# Fitting a nanobody to a Nibrella lipocalin

The starting design is a 118-residue nanobody whose CDR3 loop sits among hydrophobic side chains of a Nibrella lipocalin family protein, with CDR1 and CDR2 adding contacts alongside.

Target sequence: MVTGSWQITTITASPAVTTSLGDVTDVISIYQQVVSPTCIAETQLTFSAAKRATRLSPTSCSSADKVFSWKGGTWTVKRNELVLTIDNDQPGKYFGTLTYTDVSVDGNTMTWKNRIDAGDFDNKPHVFTIKLTRIR

Starting design: QVQLQESGGGLVQAGGSLRLSCAASAAIFSLFTMGWYRQAPGKERAAAAAATPGGRITAADSVKGRFTISRDNAKNTVYLQMNSLKPEDTAVYYCAARFRIPGDIEYWGQGTQVTVSS

This is the structural model for those sequences.
């Protein structure tokens, strides 16, 4: 069911992250200060039946406005855990494994979570929930 | 669109010190891990040190004890204090900002040259 093409619609933090800009629950509102809202909303993530993961960014994204630094990789899902293994094909770019938990697909909606341990922000653990909408 | 702006590079004799600075927007500093990477001629870019918004520090073994990363959230600036410099530290040093939510978002500065003469 993860197979298809998707766009990100929301990213929310729980509990809110305390930052110099105030308490943040809506992460998209911060990204709009860094990355064009069109670049975020129109970036397509594709998970193929052949277990390839790809990113298509709109032409409105500059080379500096990437929502995802990687171009491609492989994906698997086991026990509601999505694992992306990013190709080592770009010098100086990230490669390795990205893991998302609590992966759920309900028709045209997918959600995943990133759990961030205490110490990265405000000495509290946070869960970031990413909601995606199917486009194909 | 916000750019990362590095400064502080230059020519220094072996055993000397330099401090690199990288300024970024408040939005980047609010959520992004700031780091320093370096690329020597003919080599791949490699991580040197990083600091999370909450102050967690990592550093590569090759620079531990000599390089210190620090982060001033009030000034939205990250610093790399480089001491006991060696000719092997000669490289272009890049400031980077990274955030792994939702995927892996990264921004890179243009780089600043550090040249260590013997």
């Amino acid at each position: 069911m993860v197979t298809g093409s998707w766009q990100i619609t929301t990213i929310t933090a729980s509990p809110a992250v305390t930052t110099s800009l105030g308490d943040v629950t809506d992460v998209i509102s911060i990204y709009q200060q860094v990355v064009s809202p069109t670049c975020i909303a129109e970036t397509q993530l594709t998970f193929s039946a052949a277990k390839r993961a790809t990113r298509l960014s709109p032409t409105s994204c500059s080379s500096a406005d990437k929502v995802f630094s990687w171009k491609g990789g492989t994906w698997t899902v086991k026990r509601n855990e999505l694992v992306l293994t990013i190709d080592n094909d770009q010098p100086g770019k990230y490669f390795g494994t990205l893991t998302y938990t609590d992966v759920s697909v309900d028709g045209n909606t997918m959600t995943w979570k990133n759990r961030i341990d205490a110490g990265d922000f405000d000495n509290k653990p946070h869960v970031f929930t990413i909601k995606l909408t199917r486009i194909r | 669109q916000v750019q990362l702006q590095e400064s502080g590079g230059g020519l220094v004799q072996a055993g000397g010190s330099l401090r690199l600075s990288c300024a970024a927007s408040a939005a980047i500093f609010s959520l992004f891990t700031m780091g320093w990477y370096r690329q020597a001629p003919g080599k791949e870019r490699a991580a040197a040190a990083a600091a999370t918004p909450g102050g967690r520090i990592t550093a590569a073994d090759s620079v531990k004890g000599r390089f210190t990363i620090s982060r001033d959230n009030a000034k939205n600036t990250v610093y790399l204090q480089m001491n006991s410099l060696k000719p092997e530290d000669t490289a272009v040093y890049y400031c980077a900002a990274r955030f792994r939510i939702p995927g892996d978002i990264e921004y890179w500065g243009q780089g600043t040259q550090v040249t260590v003469s013997s």

Binder F99, I101 and P102 make the central nonpolar contacts, D104 hydrogen-bonds to target S69, and R56 forms a salt bridge with target D120. Numbering is sequential along each chain and follows no antibody scheme.

All structures and outcomes here are computed, not measured. Each variant is built on and compared with the reference, the best design so far.

## 1. T52R and P102H

Up, down or flat: how do T52R and P102H affect binding?

Prediction: Down. Arginine gains a salt bridge with target D120, but histidine loses proline's packing against target I8, Y31 and I130. A polar ring may suit this hydrophobic site poorly.

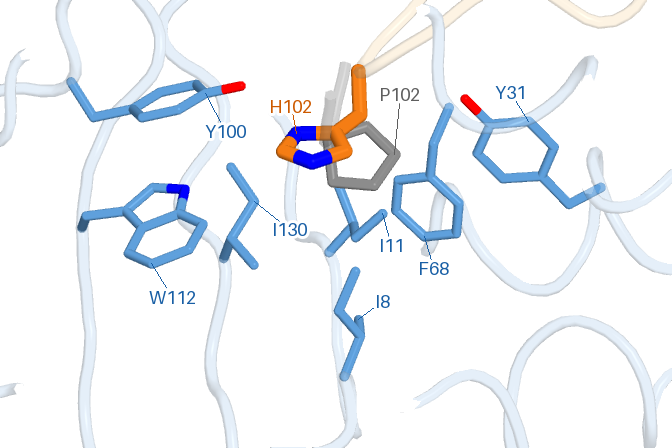
P102H near target I8, Y31 and I130, with the old side chain gray, the new orange and target residues blue. Here and below, any dashes link polar atoms that lie close in one sampled model; some don't hold up in repeat predictions, and the text doesn't count them.

## 2. S30G and F99W

Does the variant with S30G and F99W bind less well than the reference?

Prediction: Yes, less well. Glycine gives up packing against target T19 and L21, while tryptophan keeps target V27 and F121 but loses Y31. Either loss could matter.

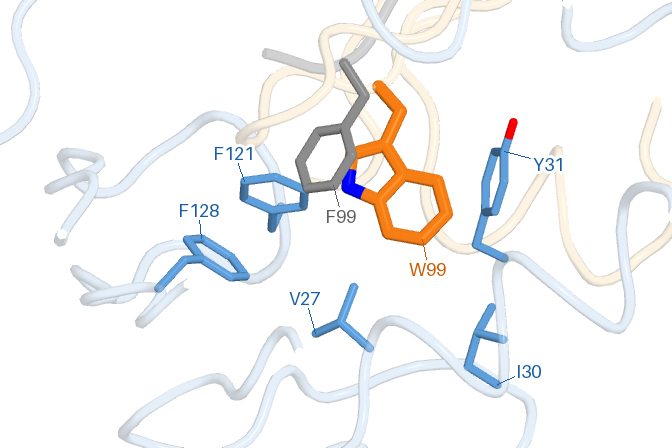
F99W beside target V27, Y31 and F121.

## 3. G103L and D104N

Is binding gained or reduced with G103L and D104N?

Prediction: Gained, and both replacements enter the reference. Where glycine makes little contact, leucine reaches target I8, I40, L45, F68 and W70. Asparagine preserves the hydrogen bonds to target S69. Filling hydrophobic space plausibly helps, though neither replacement is tested alone.

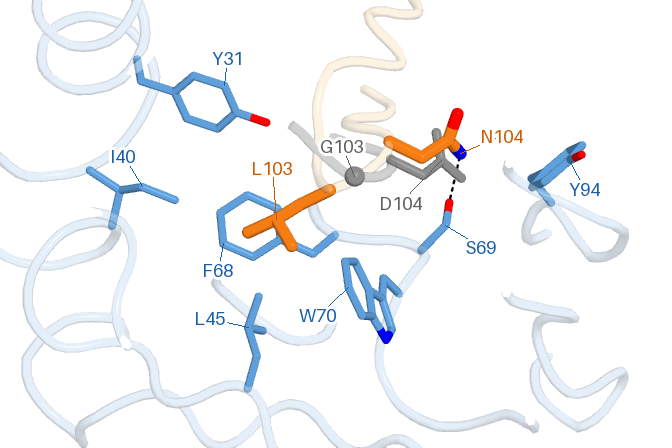
G103L and D104N among target I40, L45, S69 and W70.

## 4. S30Y and R56D

Would ordering S30Y with R56D give me a better binder?

Prediction: No, a far worse one. Aspartate loses arginine's salt bridge to target D120 and its hydrogen bond to the A118 backbone, and may repel D120. Tyrosine trades target T19 for S20.

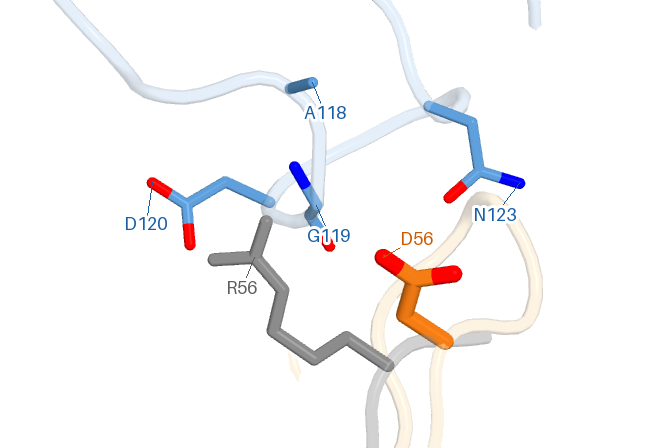
R56D beside target A118, G119 and D120.

## 5. P53K and R100Y

Does binding go up, go down or stay flat with P53K and R100Y?

Prediction: Down sharply. Tyrosine meets target Y94, but lysine finds no lasting partner where proline rests against target F121. Binder T52 and G54 also lose hydrogen bonds to target D120, suggesting that proline helps shape CDR2.

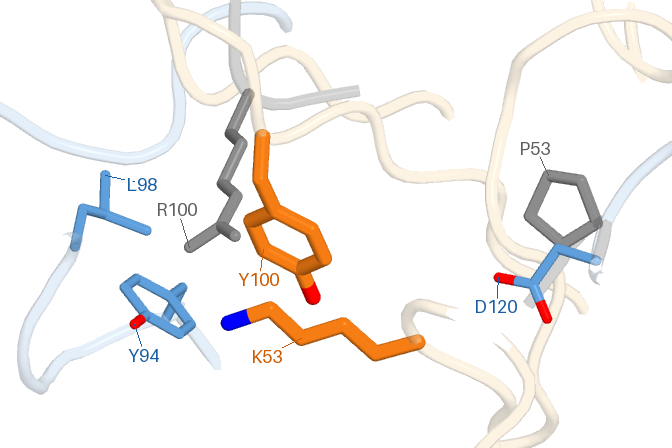
P53K and R100Y with target Y94, L98 and D120, the old binder laid onto the new pose.

## 6. F32V and R98D

Do F32V and R98D weaken binding?

Prediction: Yes, greatly. The smaller valine loses contact with target V34, and position 98 reverses charge while remaining at the fringe of the interface. The nanobody shifts, and CDR2 loses hydrogen bonds to target D120, so these residues may support the loops indirectly.

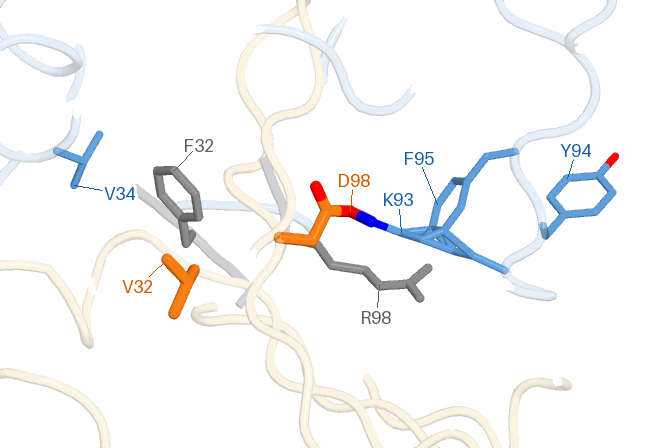
F32V and R98D with target V34, Y94 and F95.

## 7. I101F and P102L

Do I101F and P102L bring a gain or a reduction in binding?

Prediction: A reduction. Phenylalanine reaches target I11 and I130 but leaves I116. Leucine gains target I8 and W112 while giving up I11, Y31 and I130. The two enlarged neighbours may compete for space.

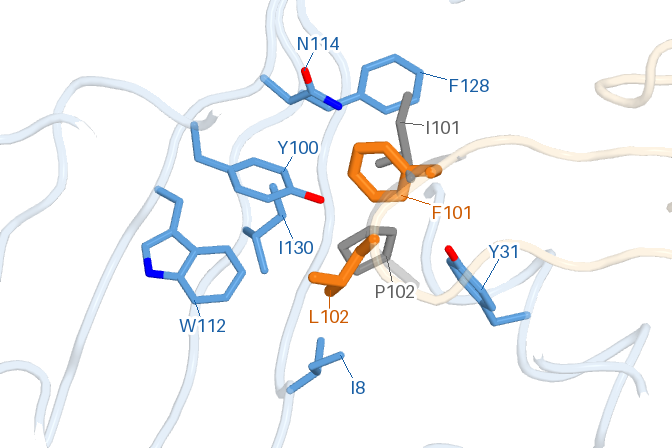
I101F and P102L among target I8, Y31, W112 and I130.

## 8. F99W and I101L

Would F99W with I101L give me a better binder than I have now?

Prediction: No, a worse one. Tryptophan hydrogen-bonds to target Y31 but leaves V27 and F121. Leucine retains only target F128 among isoleucine's partners, suggesting that shape matters here as well as hydrophobicity.

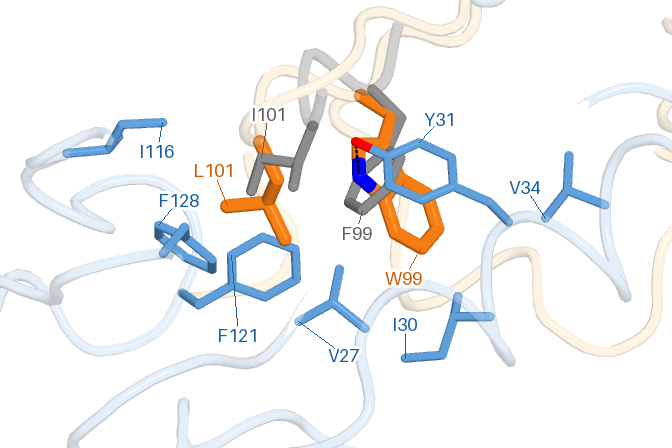
F99W and I101L near target Y31, F121 and F128, the old binder laid onto the new pose.

## 9. F99Y and L103Y

Up, down or flat: where do F99Y and L103Y take binding?

Prediction: Far down. No reliable bound arrangement emerges, so contacts cannot explain the result. Both replacements add a hydroxyl at largely nonpolar sites, and position 103 also grows bulkier, which may be hard to accommodate.

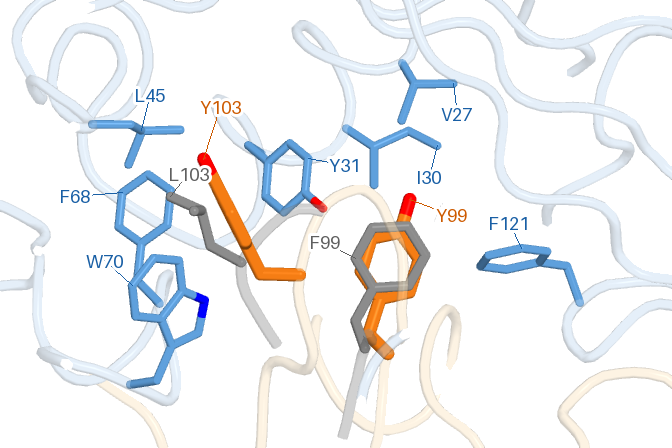
F99Y and L103Y with target Y31, L45, W70 and F121.

## 10. S30L and T52R

Does the variant carrying S30L and T52R bind less well?

Prediction: Yes, less well. Leucine meets the same target residues as serine, T19 and L21. Arginine gains a salt bridge with target D120 but sacrifices threonine's hydrogen bonds to the G119 and D120 backbone, possibly a poor exchange.

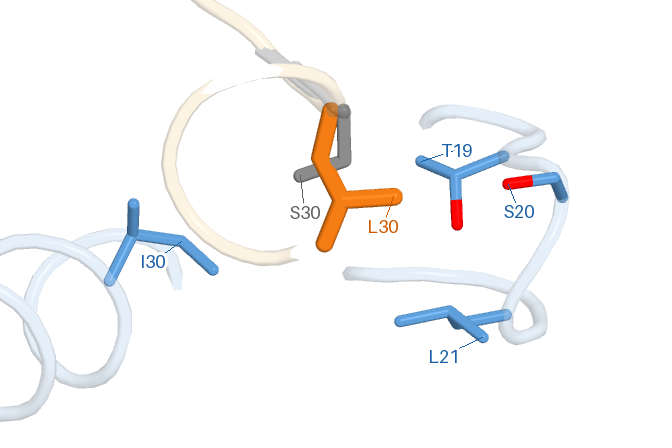
S30L beside target T19, S20 and L21.

## 11. A27I and I105F

Is binding gained or reduced with A27I and I105F?

Prediction: Reduced. Isoleucine at binder position 27 loses alanine's contact with target Q33, while phenylalanine exchanges target F68 for V35 and I40. The nanobody shifts, perhaps to accommodate the added bulk.

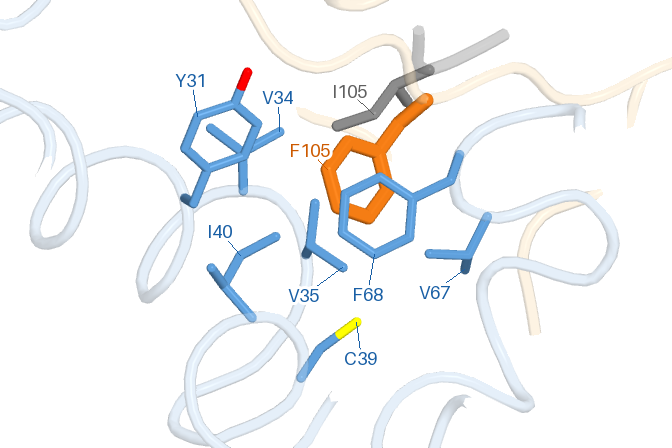
I105F among target V35, I40, V67 and F68.

## 12. R100S and N104D

Would ordering R100S with N104D get me a stronger binder?

Prediction: No, a weaker one. Serine has no consistent contact, though arginine itself only grazes target I116. Aspartate still bonds to target S69 and adds backbone bonds to V67 and F68. However, the pose moves and CDR2 loses hydrogen bonds to target G119 and F121, which may outweigh those additions.

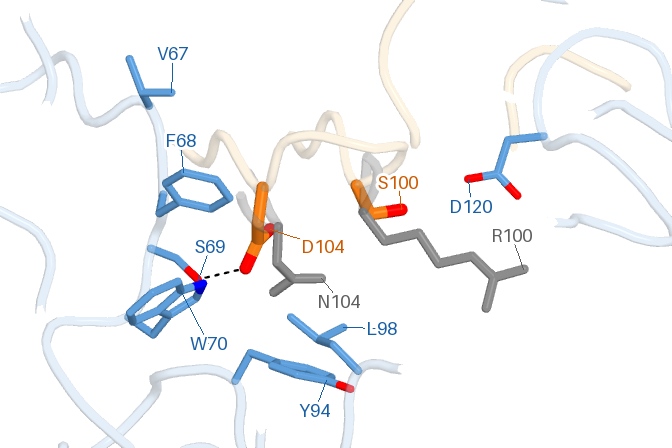
R100S and N104D with target V67, F68, S69 and D120.

## 13. G55R and P102V

Is binding up, down or flat with G55R and P102V?

Prediction: Up, and both replacements join the reference. Valine keeps proline's packing against target I11, Y31 and I130 and adds I8 and W112. Arginine, like glycine, only brushes target G119. The contacts point toward valine's fit, but its contribution is not isolated.

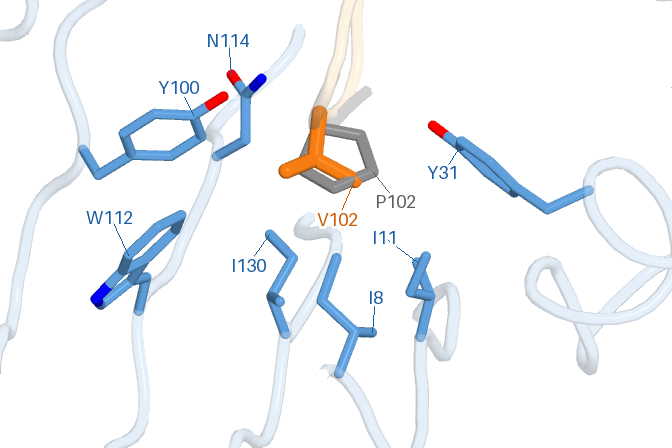
P102V among target I8, I11, W112 and I130.

## 14. A27Y and Y107W

Does the variant with A27Y and Y107W bind less well than the reference?

Prediction: No, about as well, and the reference stays. Tyrosine at binder position 27 scarcely reaches target L21, and tryptophan keeps the existing contacts with target V34 and V67. The extra bulk finds no new partners.

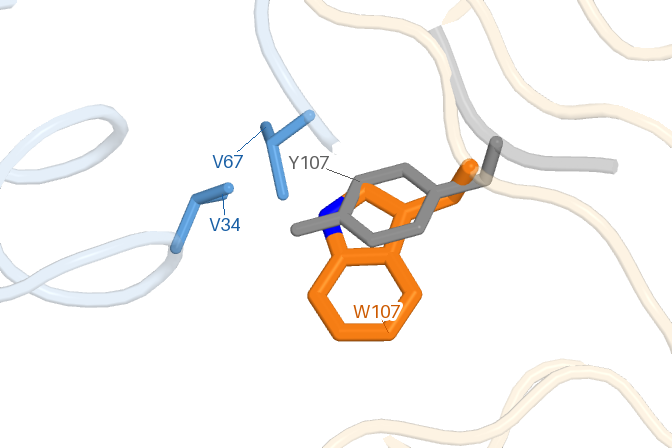
Y107W beside target V34 and V67.

## 15. L31Q and L103Y

Do L31Q and L103Y increase or reduce binding?

Prediction: They reduce it greatly. The variant cannot be placed with confidence, leaving its contacts unknown. Polar glutamine replaces a leucine lying against target T19, I30 and F121. Tyrosine at binder position 103 again accompanies an uncertain pose, which suggests a poor fit without proving it.

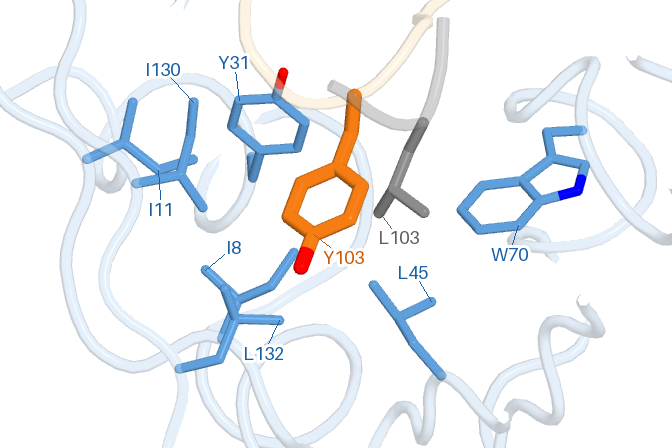
L103Y near target I8, L45 and W70, the variant laid onto the earlier design's pose.

## 16. A27V and Y107F

Would ordering A27V with Y107F give me a better binder?

Prediction: Yes, a better one, which becomes the reference. Valine lies against target I30 and V34 instead of L21. Phenylalanine keeps target V34 and V67 while shedding a hydroxyl. Both plausibly suit this nonpolar helical surface, although CDR2 loses hydrogen bonds to target D120.

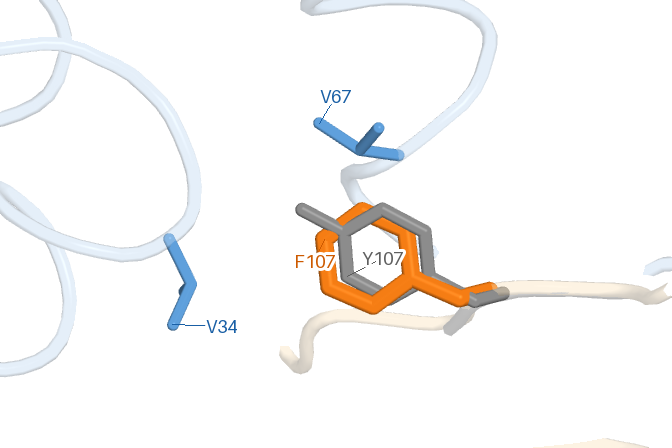
Y107F beside target V34 and V67.

## 17. T52S and E106V

Up, down or flat: how do T52S and E106V affect binding?

Prediction: Flat, so neither is kept. Serine retains a hydroxyl and bonds to the backbone of target G119 and D120. Valine preserves the backbone bond to target V67 and trades a hydrogen bond to Y94 for packing against F95, apparently an even exchange.

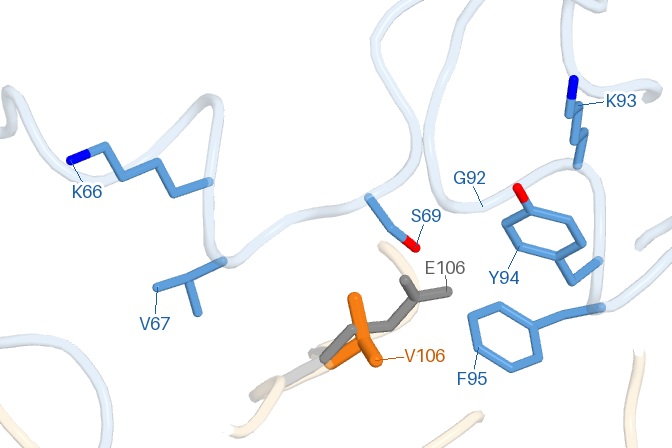
E106V near target V67, Y94 and F95.

## The final design

The best design is variant 16, carrying A27V, G55R, P102V, G103L, D104N and Y107F. It is predicted to bind far better than the starting design, with a confidently modelled interface.

Final sequence: QVQLQESGGGLVQAGGSLRLSCAASAVIFSLFTMGWYRQAPGKERAAAAAATPGRRITAADSVKGRFTISRDNAKNTVYLQMNSLKPEDTAVYYCAARFRIVLNIEFWGQGTQVTVSS

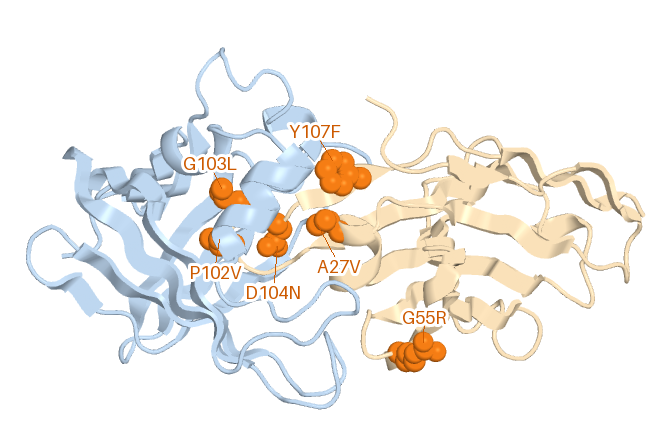
The final complex, with the target pale blue, the binder pale orange and side chains that differ from the start as orange spheres.

## What this target wants

The predictions favor a closely fitted hydrophobic CDR3: phenylalanine at 99, isoleucine at 101 and 105, valine at 102 and leucine at 103. Beside this core, binder N104 and E106 pair their backbones with target S69 and V67, while nonpolar binder V27 and F107 cover target V34. In CDR2, they favor a small hydroxyl-bearing residue at 52, proline at 53 and arginine at 56, holding the target loop around D120.

Because replacements come in pairs, single-position lessons remain inferences. The predictions argue most strongly against tyrosine at binder position 103 and against variants with aspartate at 56 or 98 or lysine at 53. They also disfavor arginine at 52, tryptophan at 99 and larger side chains at 101, 102 or 105.